# Reshaping a minibinder against a leucine-binding protein

The surface this binder covers is mostly helical, a stretch of methionines, aliphatic side chains and aromatic rings interspersed with charged and polar groups. It belongs to a leucine-binding protein domain-containing protein from Burkholderiales.

Target sequence: MKTIAVVHESTLWGQEFAKSVEAYFKEFPEFQKSIVVGYQQGTADVTSEVQKLIAAKPDAVFHASYDAEAILFARTYKQYGFNPQGILAIGASFGSSAFRDALGADANYFFVREHWSRDLAARNPLVGQVAKMYRERYGKDMDGTPARAFTAMMVLADAVNRAKSTDPEKIREALVATDIKAADLIMPWEGVRFDKTGQNVLTRGIFVQTLDGTPKMVWPSDFAAAKFVWPRPAWR

Starting binder: MITLKAFKFVLKNMSKEDYKKILKEVFGVPEEELEKAYELSEKFMKLFEDFFDDDEEFSYKELLDRFFGKN

Predicted structure:
């Protein structure tokens, strides 16, 4: 049984991310919520927040915000010796190049939830092929937004092809009947199949962990490009 | 028979707002990224044009195979 503290910005965005973290608890069924600590966006000092975390002694901390303050938190964690077994974030700031540049080796072992990673290419060469083409055409590395846009286009193209028609109602019927397999996707999903509400019931997120300065996909385990490190090693 | 021309017609006639709603609700694109994602969808259509004639019939697998080129 693992106790998880939740840290979030005290904003509308922070509240939305806290709800997202609750959804992720379902993917980690042994978790039990500890304390919830809000902090003010733009703060220059999170000492009191970190001291609350130290007192609560959670097994892990989950940052449920976009976290412009990620560097501040990491530095304050180290300063006060707060080293739970895991530190996880839903926002990309803890995995950004800016975070790694600012913290050097101290950036290692943070987990970040992602929608997509180029590490998916290791088990599905389609991912590598699409990512390479994207970089060659657009001069930028693909990330989760172009990956999802590409996938949306392929799902629609599949439906139009199956509908054999440009009639919107026939296309809608084909979309409802979508059944795309994981092997045909660049996303980490188990497939594309919609329920009555139109939501894909086969979605799955990933986690990356920064290992030796490089974000590596470490979860789900059947797709992982590296083994994750848990518990966190001592600071230093 | 369905062709790239038919797919382009469908995409052009689907409202931008409906397509963005799909990107958000089905594909999980954040609100602040929807405009960029829509524009990327149009760029991906251009890539399809590079690999397919308007009159070609295709399947999802043929799209993937053509898109990456075996030659």
């Amino acid at each position: 049984m693992k106790t998880i503290a939740v840290v979030h910005e005290s904003t509308l965005w922070g509240q939305e991310f806290a709800k997202s973290v609750e959804a992720y608890f379902k993917e980690f069924p042994e978790f039990q919520k500890s304390i919830v600590v809000g902090y003010q966006q733009g703060t220059a000092d999170v000492t009191s927040e970190v001291q609350k975390l130290i007192a609560a002694k959670p097994d892990a901390v989950f940052h449920a915000s976009y976290d412009a303050e990620a560097i501040l938190f990491a530095r304050t964690y180290k300063q006060y010796g707060f080293n739970p077994q895991g530190i996880l974030a839903i926002g990309a700031s803890f995995g950004s190049s800016a975070f790694r540049d600012a913290l050097g080796a101290d950036a290692n072992y943070f987990f970040v939830r992602e929608h997509w990673s180029r590490d998916l290419a290791a088990r599905n060469p389609l991912v590598g092929q699409v990512a390479k083409m994207y970089r060659e055409r657009y001069g930028k590395d693909m990330d989760g937004t172009p990956a999802r846009a590409f996938t949306a286009m392929m799902v629609l193209a599949d439906a139009v092809n199956r509908a054999k028609s440009t009639d919107p109602e026939k296309i809608r019927e084909a979309l409802v009947a979508t059944d795309i397999k994981a092997a045909d996707l660049i996303m980490p999903w188990e497939g594309v199949r919609f329920d009555k509400t139109g939501q894909n019931v086969l979605t799955r997120g990933i986690f990356v962990q920064t290992l030796d300065g490089t974000p590596k996909m470490v979860w789900p385990s059947d797709f992982a490009a590296a083994k994750f490190v848990w518990p966190r090693p001592a600071w230093r | 028979m369905i062709t790239l021309k038919a797919f382009k017609f469908v995409l052009k006639n689907m409202s931008k707002e409906d397509y963005k709603k799909i990107l958000k609700e089905v594909f999980g694109v954040p609100e602040e990224e929807l405009e960029k994602a829509y524009e990327l969808s149009e760029k991906f259509m251009k890539l399809f044009e590079d690999f397919f004639d308007d009159d070609e019939e295709f399947s999802y697998k043929e799209l993937l195979d053509r898109f990456f080129g075996k030659n």

The binder has 71 residues and four helices, and every residue numbered above 100 here belongs to the target. All structures and changes in binding come from computer prediction, with no laboratory measurement. Each step modifies the best design so far, called the parent sequence.

## 1. Val10 to Leu

In helix 1, binder Val10 rests against target Val160, Thr166 and Ile171. What happens when it becomes leucine?

Predicted binding is reduced, and the replacement is dropped. The binder cannot be placed reliably on the target, so crowding by the longer side chain is only a possible explanation.

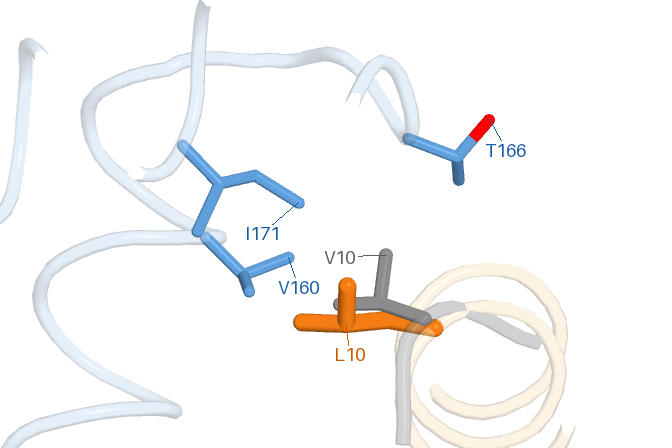
Val10 to Leu, with the old side chain gray, the new one orange, and target Val160, Thr166 and Ile171 blue. Dashes in these pictures mark polar contacts in a single prediction; the text goes by what most predictions agree on, which may be fewer bonds.

## 2. Lys36 to Glu and Lys43 to Phe

In helix 3, Lys36 has no stable target partner, while Lys43 lies against Tyr138 and forms a backbone hydrogen bond with it. How do glutamate at 36 and phenylalanine at 43 fare?

Predicted binding is greatly improved, and this becomes the parent sequence. Glu36 meets Thr145, Phe43 touches Tyr134, Arg137 and Tyr138, and binder Glu33 gains a salt bridge to Arg148. A ring plausibly suits this tyrosine-lined patch, but either replacement could account for the gain.

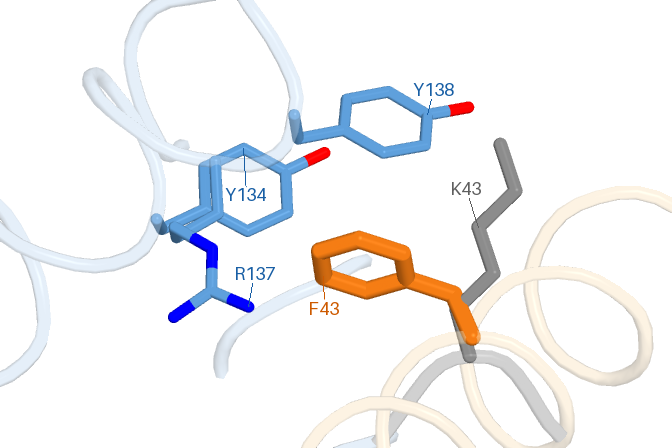
Lys43 to Phe beside target Tyr134, Arg137 and Tyr138.

## 3. Ser41 to Pro and Phe67 to Tyr

Ser41 in helix 3 contacts Met153, and Phe67 in helix 4 contacts Met133. What if they become proline and tyrosine, respectively?

The pair greatly reduces predicted binding and is discarded. Both contacts survive, and Tyr67 adds a hydrogen bond to Glu136, but binder Glu36 and Leu40 lose their packing against Thr145. Proline lacks the backbone hydrogen that stabilizes a helix, so it may distort helix 3.

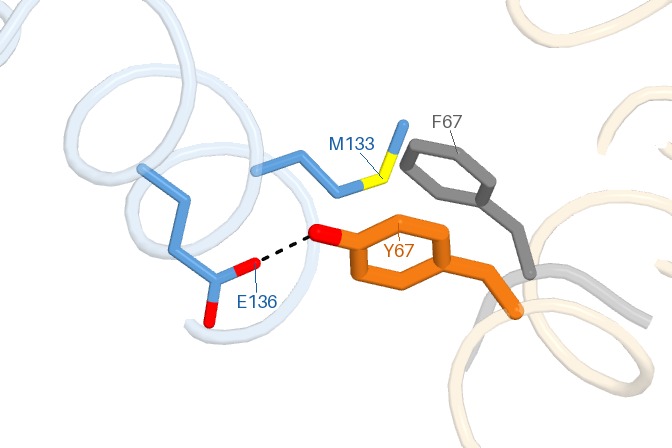
Phe67 to Tyr near target Met133 and Glu136, with the old binder overlaid on the new pose.

## 4. Val10 to Ala and Tyr19 to His

Val10 sits against Val160, Thr166 and Ile171, while Tyr19 in helix 2 grazes Ala152, Met153 and Leu156. What comes of alanine at 10 and histidine at 19?

The parent sequence stays, because predicted binding is reduced. Ala10 no longer reaches Ile171, and His19 brushes only Met153 and Leu156. Alanine may leave a hydrophobic space underfilled, although histidine could also contribute.

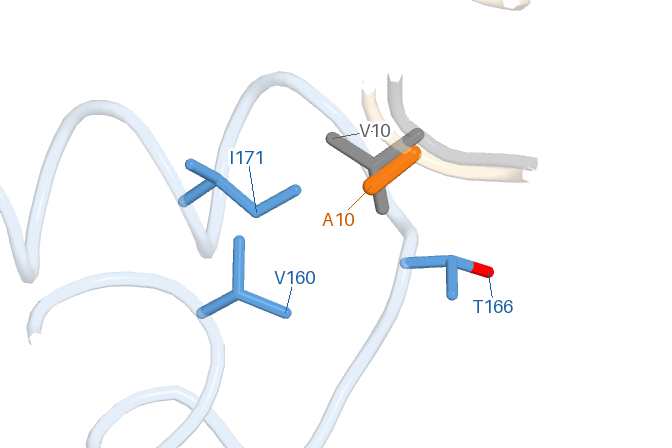
Val10 to Ala with target Val160, Thr166 and Ile171.

## 5. Phe67 to Tyr

Phe67 leans on target Met133. What does tyrosine do here on its own?

It improves predicted binding and is carried forward. Tyr67 retains Met133, extends to Glu136 and Arg137, and hydrogen-bonds to Glu136. A ring tipped with a hydroxyl seems to suit this boundary between nonpolar and charged surface. The result also points to Pro41 as the likely problem in step 3.

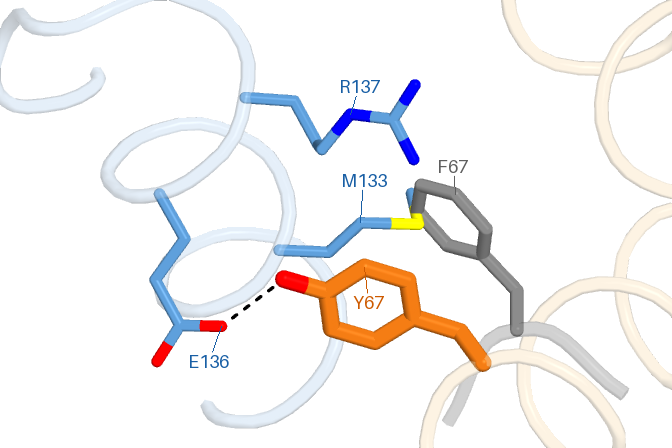
Phe67 to Tyr with target Met133, Glu136 and Arg137, the old binder superimposed on the new pose.

## 6. Val10 to Leu and Ser41 to Asp

Val10 contacts Val160, Thr166 and Ile171, and Ser41 now only skims Ala149 and Met153. How does the design respond to leucine at 10 with aspartate at 41?

Predicted binding is sharply reduced, and neither is kept. Leu10 loses Thr166, Asp41 presses against Ala149 and Met153, and the salt bridge from binder Glu33 to Arg148 disappears. A charge against nonpolar surface probably adds to the cost that leucine shows in step 1.

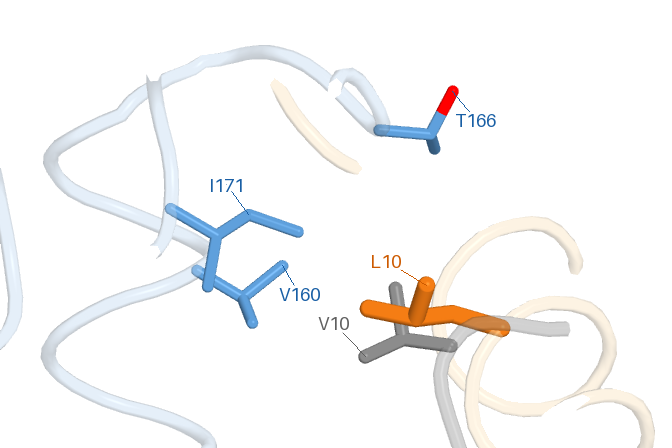
Val10 to Leu alongside target Val160, Thr166 and Ile171.

## 7. Ile2 to Pro

In the opening loop, Ile2 touches Val160, Asn161 and Lys164, with a backbone hydrogen bond to Asn161. What follows from proline here?

Predicted binding is essentially unchanged, so Ile2 stays. Pro2 still meets Val160 and Asn161 but gives up Lys164 and the hydrogen bond, suggesting that those interactions are dispensable.

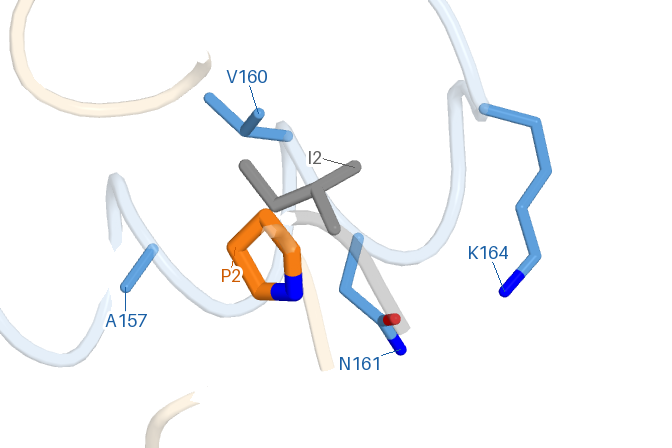
Ile2 to Pro near target Ala157, Val160, Asn161 and Lys164.

## 8. Phe43 to Ile and Met45 to Leu

Along helix 3, Phe43 covers Tyr134, Arg137 and Tyr138, and Met45 meets Met153. What if they become isoleucine and leucine, respectively?

The parent sequence remains, with predicted binding about unchanged. Ile43 reaches only Tyr138, and Leu45 has no lasting contact. Binder Met1 gains backbone hydrogen bonds to Asp158 and Asn161, which might compensate, but the contacts offer no clear explanation.

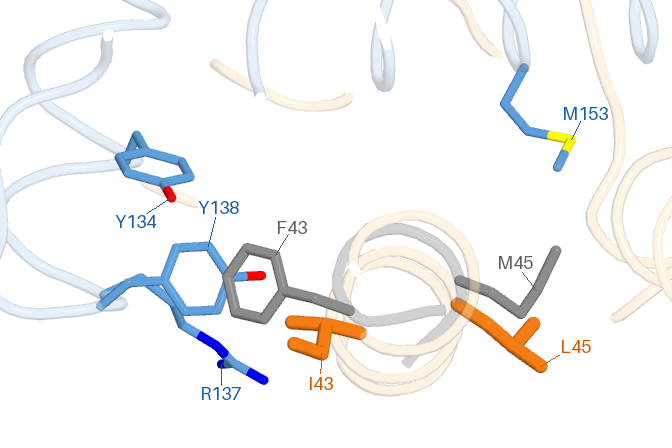
Phe43 to Ile and Met45 to Leu with target Tyr134, Arg137, Tyr138 and Met153.

## 9. Val29 to Phe

Val29, in the loop between helices 2 and 3, lies against Arg148. What does phenylalanine do in its place?

It leaves predicted binding roughly unchanged and is not adopted. The ring reaches Thr145 and Ala149 as well as Arg148, so touching more of the target does not necessarily bring a gain.

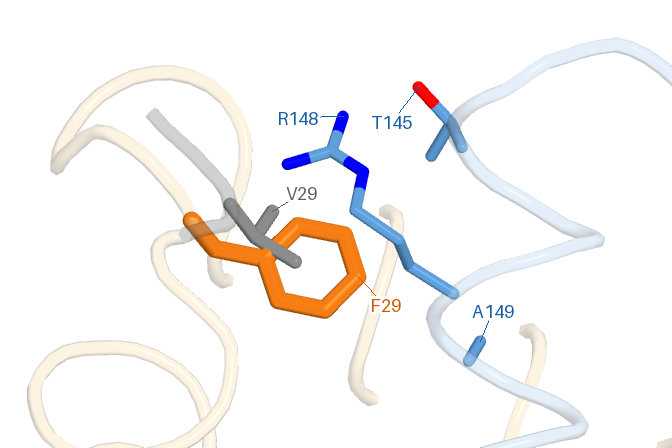
Val29 to Phe beside target Thr145, Arg148 and Ala149.

## 10. Phe58 to Ile

Phe58, in the loop before helix 4, rests on Ala157. How does isoleucine compare?

Predicted binding is reduced, and phenylalanine stays. Ile58 makes no consistent target contact, and binder Ile2 loses its backbone hydrogen bond to Asn161. The ring probably supplies reach that the shorter, branched side chain lacks.

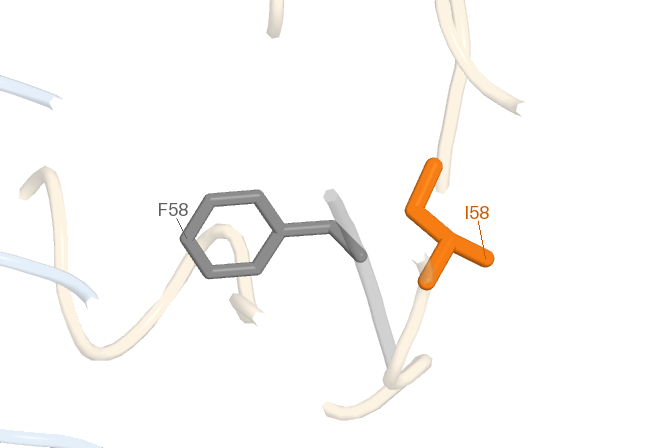
Phe58 to Ile, with the old binder overlaid on the new pose and no target residue near enough to draw.

## 11. Phe9 to Tyr and Phe43 to Val

Phe9 in helix 1 touches Thr166, while Phe43 spans Tyr134, Arg137 and Tyr138. What happens with tyrosine at 9 and valine at 43?

Together they reduce predicted binding and are set aside. Tyr9 keeps Thr166, but Val43 holds only Tyr138, and binder Leu40 loses Tyr134 and Tyr138. Since isoleucine is tolerated in step 8, valine may simply be too small, though Tyr9 could share responsibility.

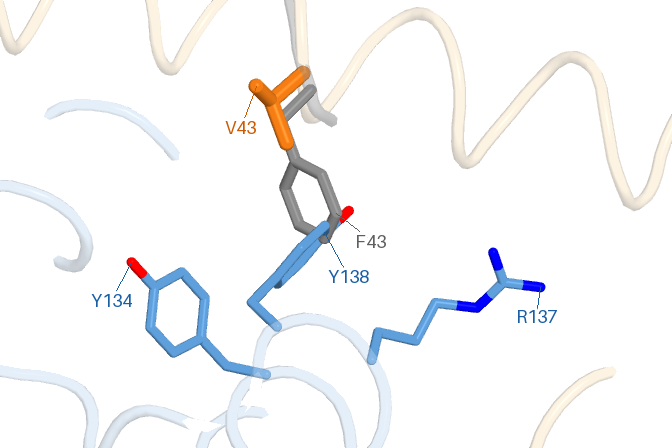
Phe43 to Val with target Tyr134, Arg137 and Tyr138.

## 12. Met1 to Ala and Phe51 to Met

The terminal Met1 contacts Asn161, and Phe51 in helix 3 just brushes Arg137. What is the effect of alanine at 1 and methionine at 51?

Predicted binding is about unchanged, and neither is carried forward. Ala1 grazes Asn161, while Met51 finds no stable partner. Both original side chains appear peripheral to the interface.

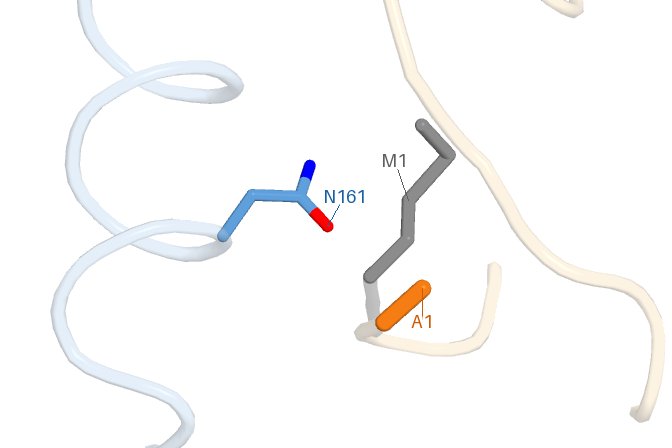
Met1 to Ala beside target Asn161.

## 13. Phe7 to His and Glu33 to Leu

Phe7 in helix 1 nestles among Met153, Leu156, Ala157 and Val160. Glu33 in helix 3 hydrogen-bonds to Thr145 and forms a salt bridge with Arg148. What if they become histidine and leucine, respectively?

The pair is rejected, with predicted binding greatly reduced. His7 loses Leu156 and Val160, and Leu33 merely skims Thr145. Poorer hydrophobic packing and lost polar bonds are both plausible causes, and this step cannot separate them.

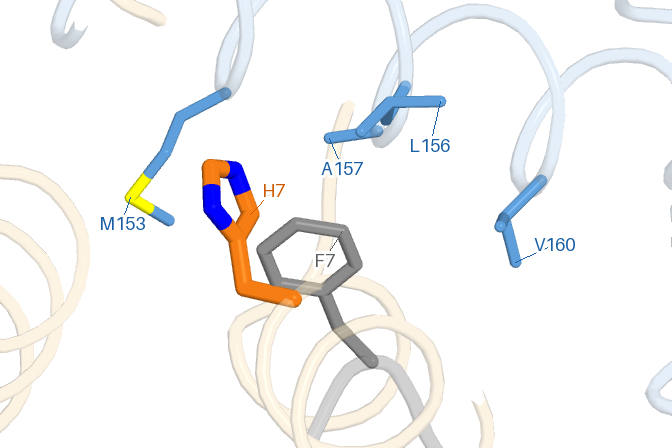
Phe7 to His among target Met153, Leu156, Ala157 and Val160.

## 14. Glu36 to Ile

Glu36 in helix 3 lies against Thr145. How does isoleucine fare there?

Predicted binding is effectively unchanged, so glutamate remains. Ile36 has no persistent target contact, which suggests that glutamate itself is unnecessary. The gain in step 2 may therefore come from changing position 43, removing Lys36, or both.

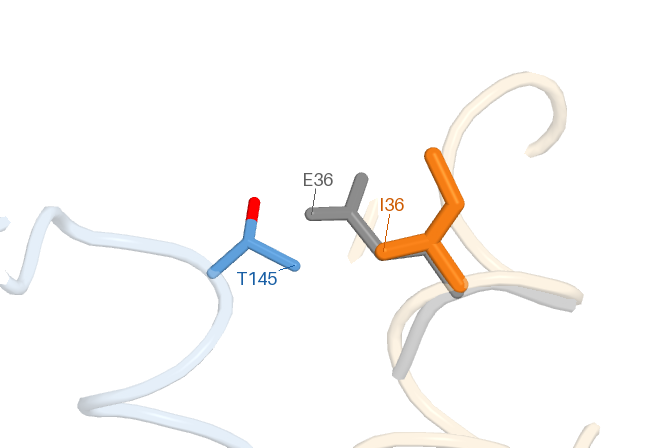
Glu36 to Ile near target Thr145.

## 15. Val29 to Trp

Loop residue Val29 contacts Arg148. What happens when tryptophan replaces it?

This reduces predicted binding, and valine is retained. Like phenylalanine in step 9, Trp29 touches Thr145, Arg148 and Ala149, but here binder Phe27 loses Thr151 and Trp189. The bulkier ring may dislodge this neighbor.

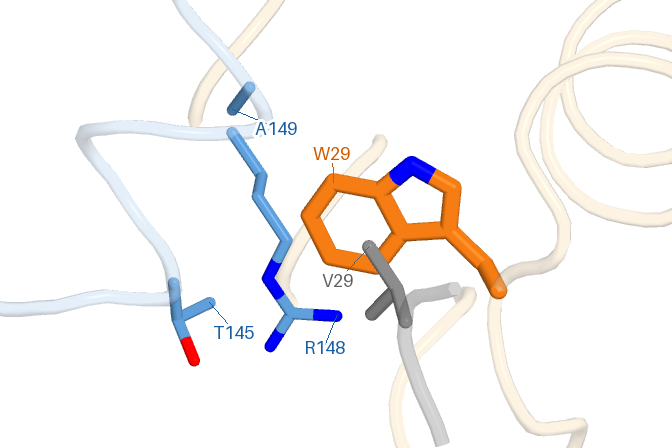
Val29 to Trp with target Thr145, Arg148 and Ala149.

## 16. Leu11 to Arg

Leu11 in helix 1 sits against Leu156. What does arginine do at this position?

Predicted binding comes out about unchanged, and the parent sequence stands. Arg11 has no regular target partner, while the binder's opening loop rearranges its contacts. The flexible side chain may escape a penalty by turning its charge toward water.

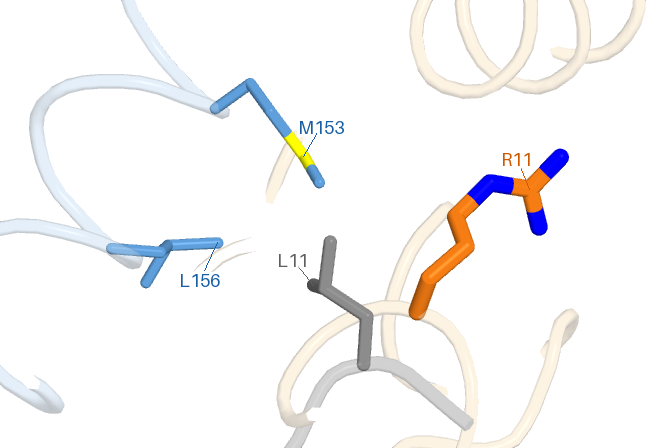
Leu11 to Arg near target Met153 and Leu156.

## What does this target want from a binder?

The best design comes from step 5 and carries Lys36 to Glu, Lys43 to Phe and Phe67 to Tyr. Its predicted binding is greatly improved over the start, and its interface is modelled with confidence.

Final binder: MITLKAFKFVLKNMSKEDYKKILKEVFGVPEEELEEAYELSEFFMKLFEDFFDDDEEFSYKELLDRYFGKN

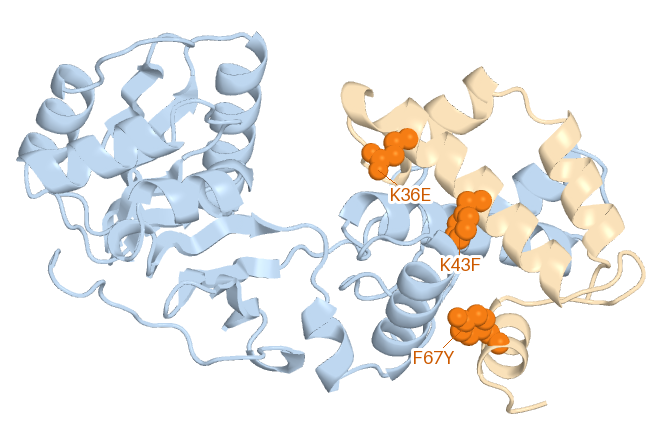
The final complex, with the target pale blue, the binder pale orange, and side chains that differ from the start as orange spheres.

The predictions favor a closely fitted hydrophobic face. Binder Phe7 and Val10 cover the region around target Val160, Phe58 reaches Ala157, and a sizeable nonpolar residue at 43 lies against Tyr138. Binder Phe27, Leu40, Phe44, Tyr60 and Leu64 also pack broadly, although no step tests them.

Beside the target's charges, the predictions favor polar partners. Tyrosine at 67, bonded to Glu136, has the most direct support, while the case for Glu33 opposite Arg148 rests on paired replacements. Positions 1, 2, 11, 36, 45 and 51 appear more tolerant.

Predicted binding suffers with leucine at 10, tryptophan at 29 or isoleucine at 58. The paired steps also argue, less directly, against proline or aspartate at 41, histidine at 7, alanine at 10 and valine at 43.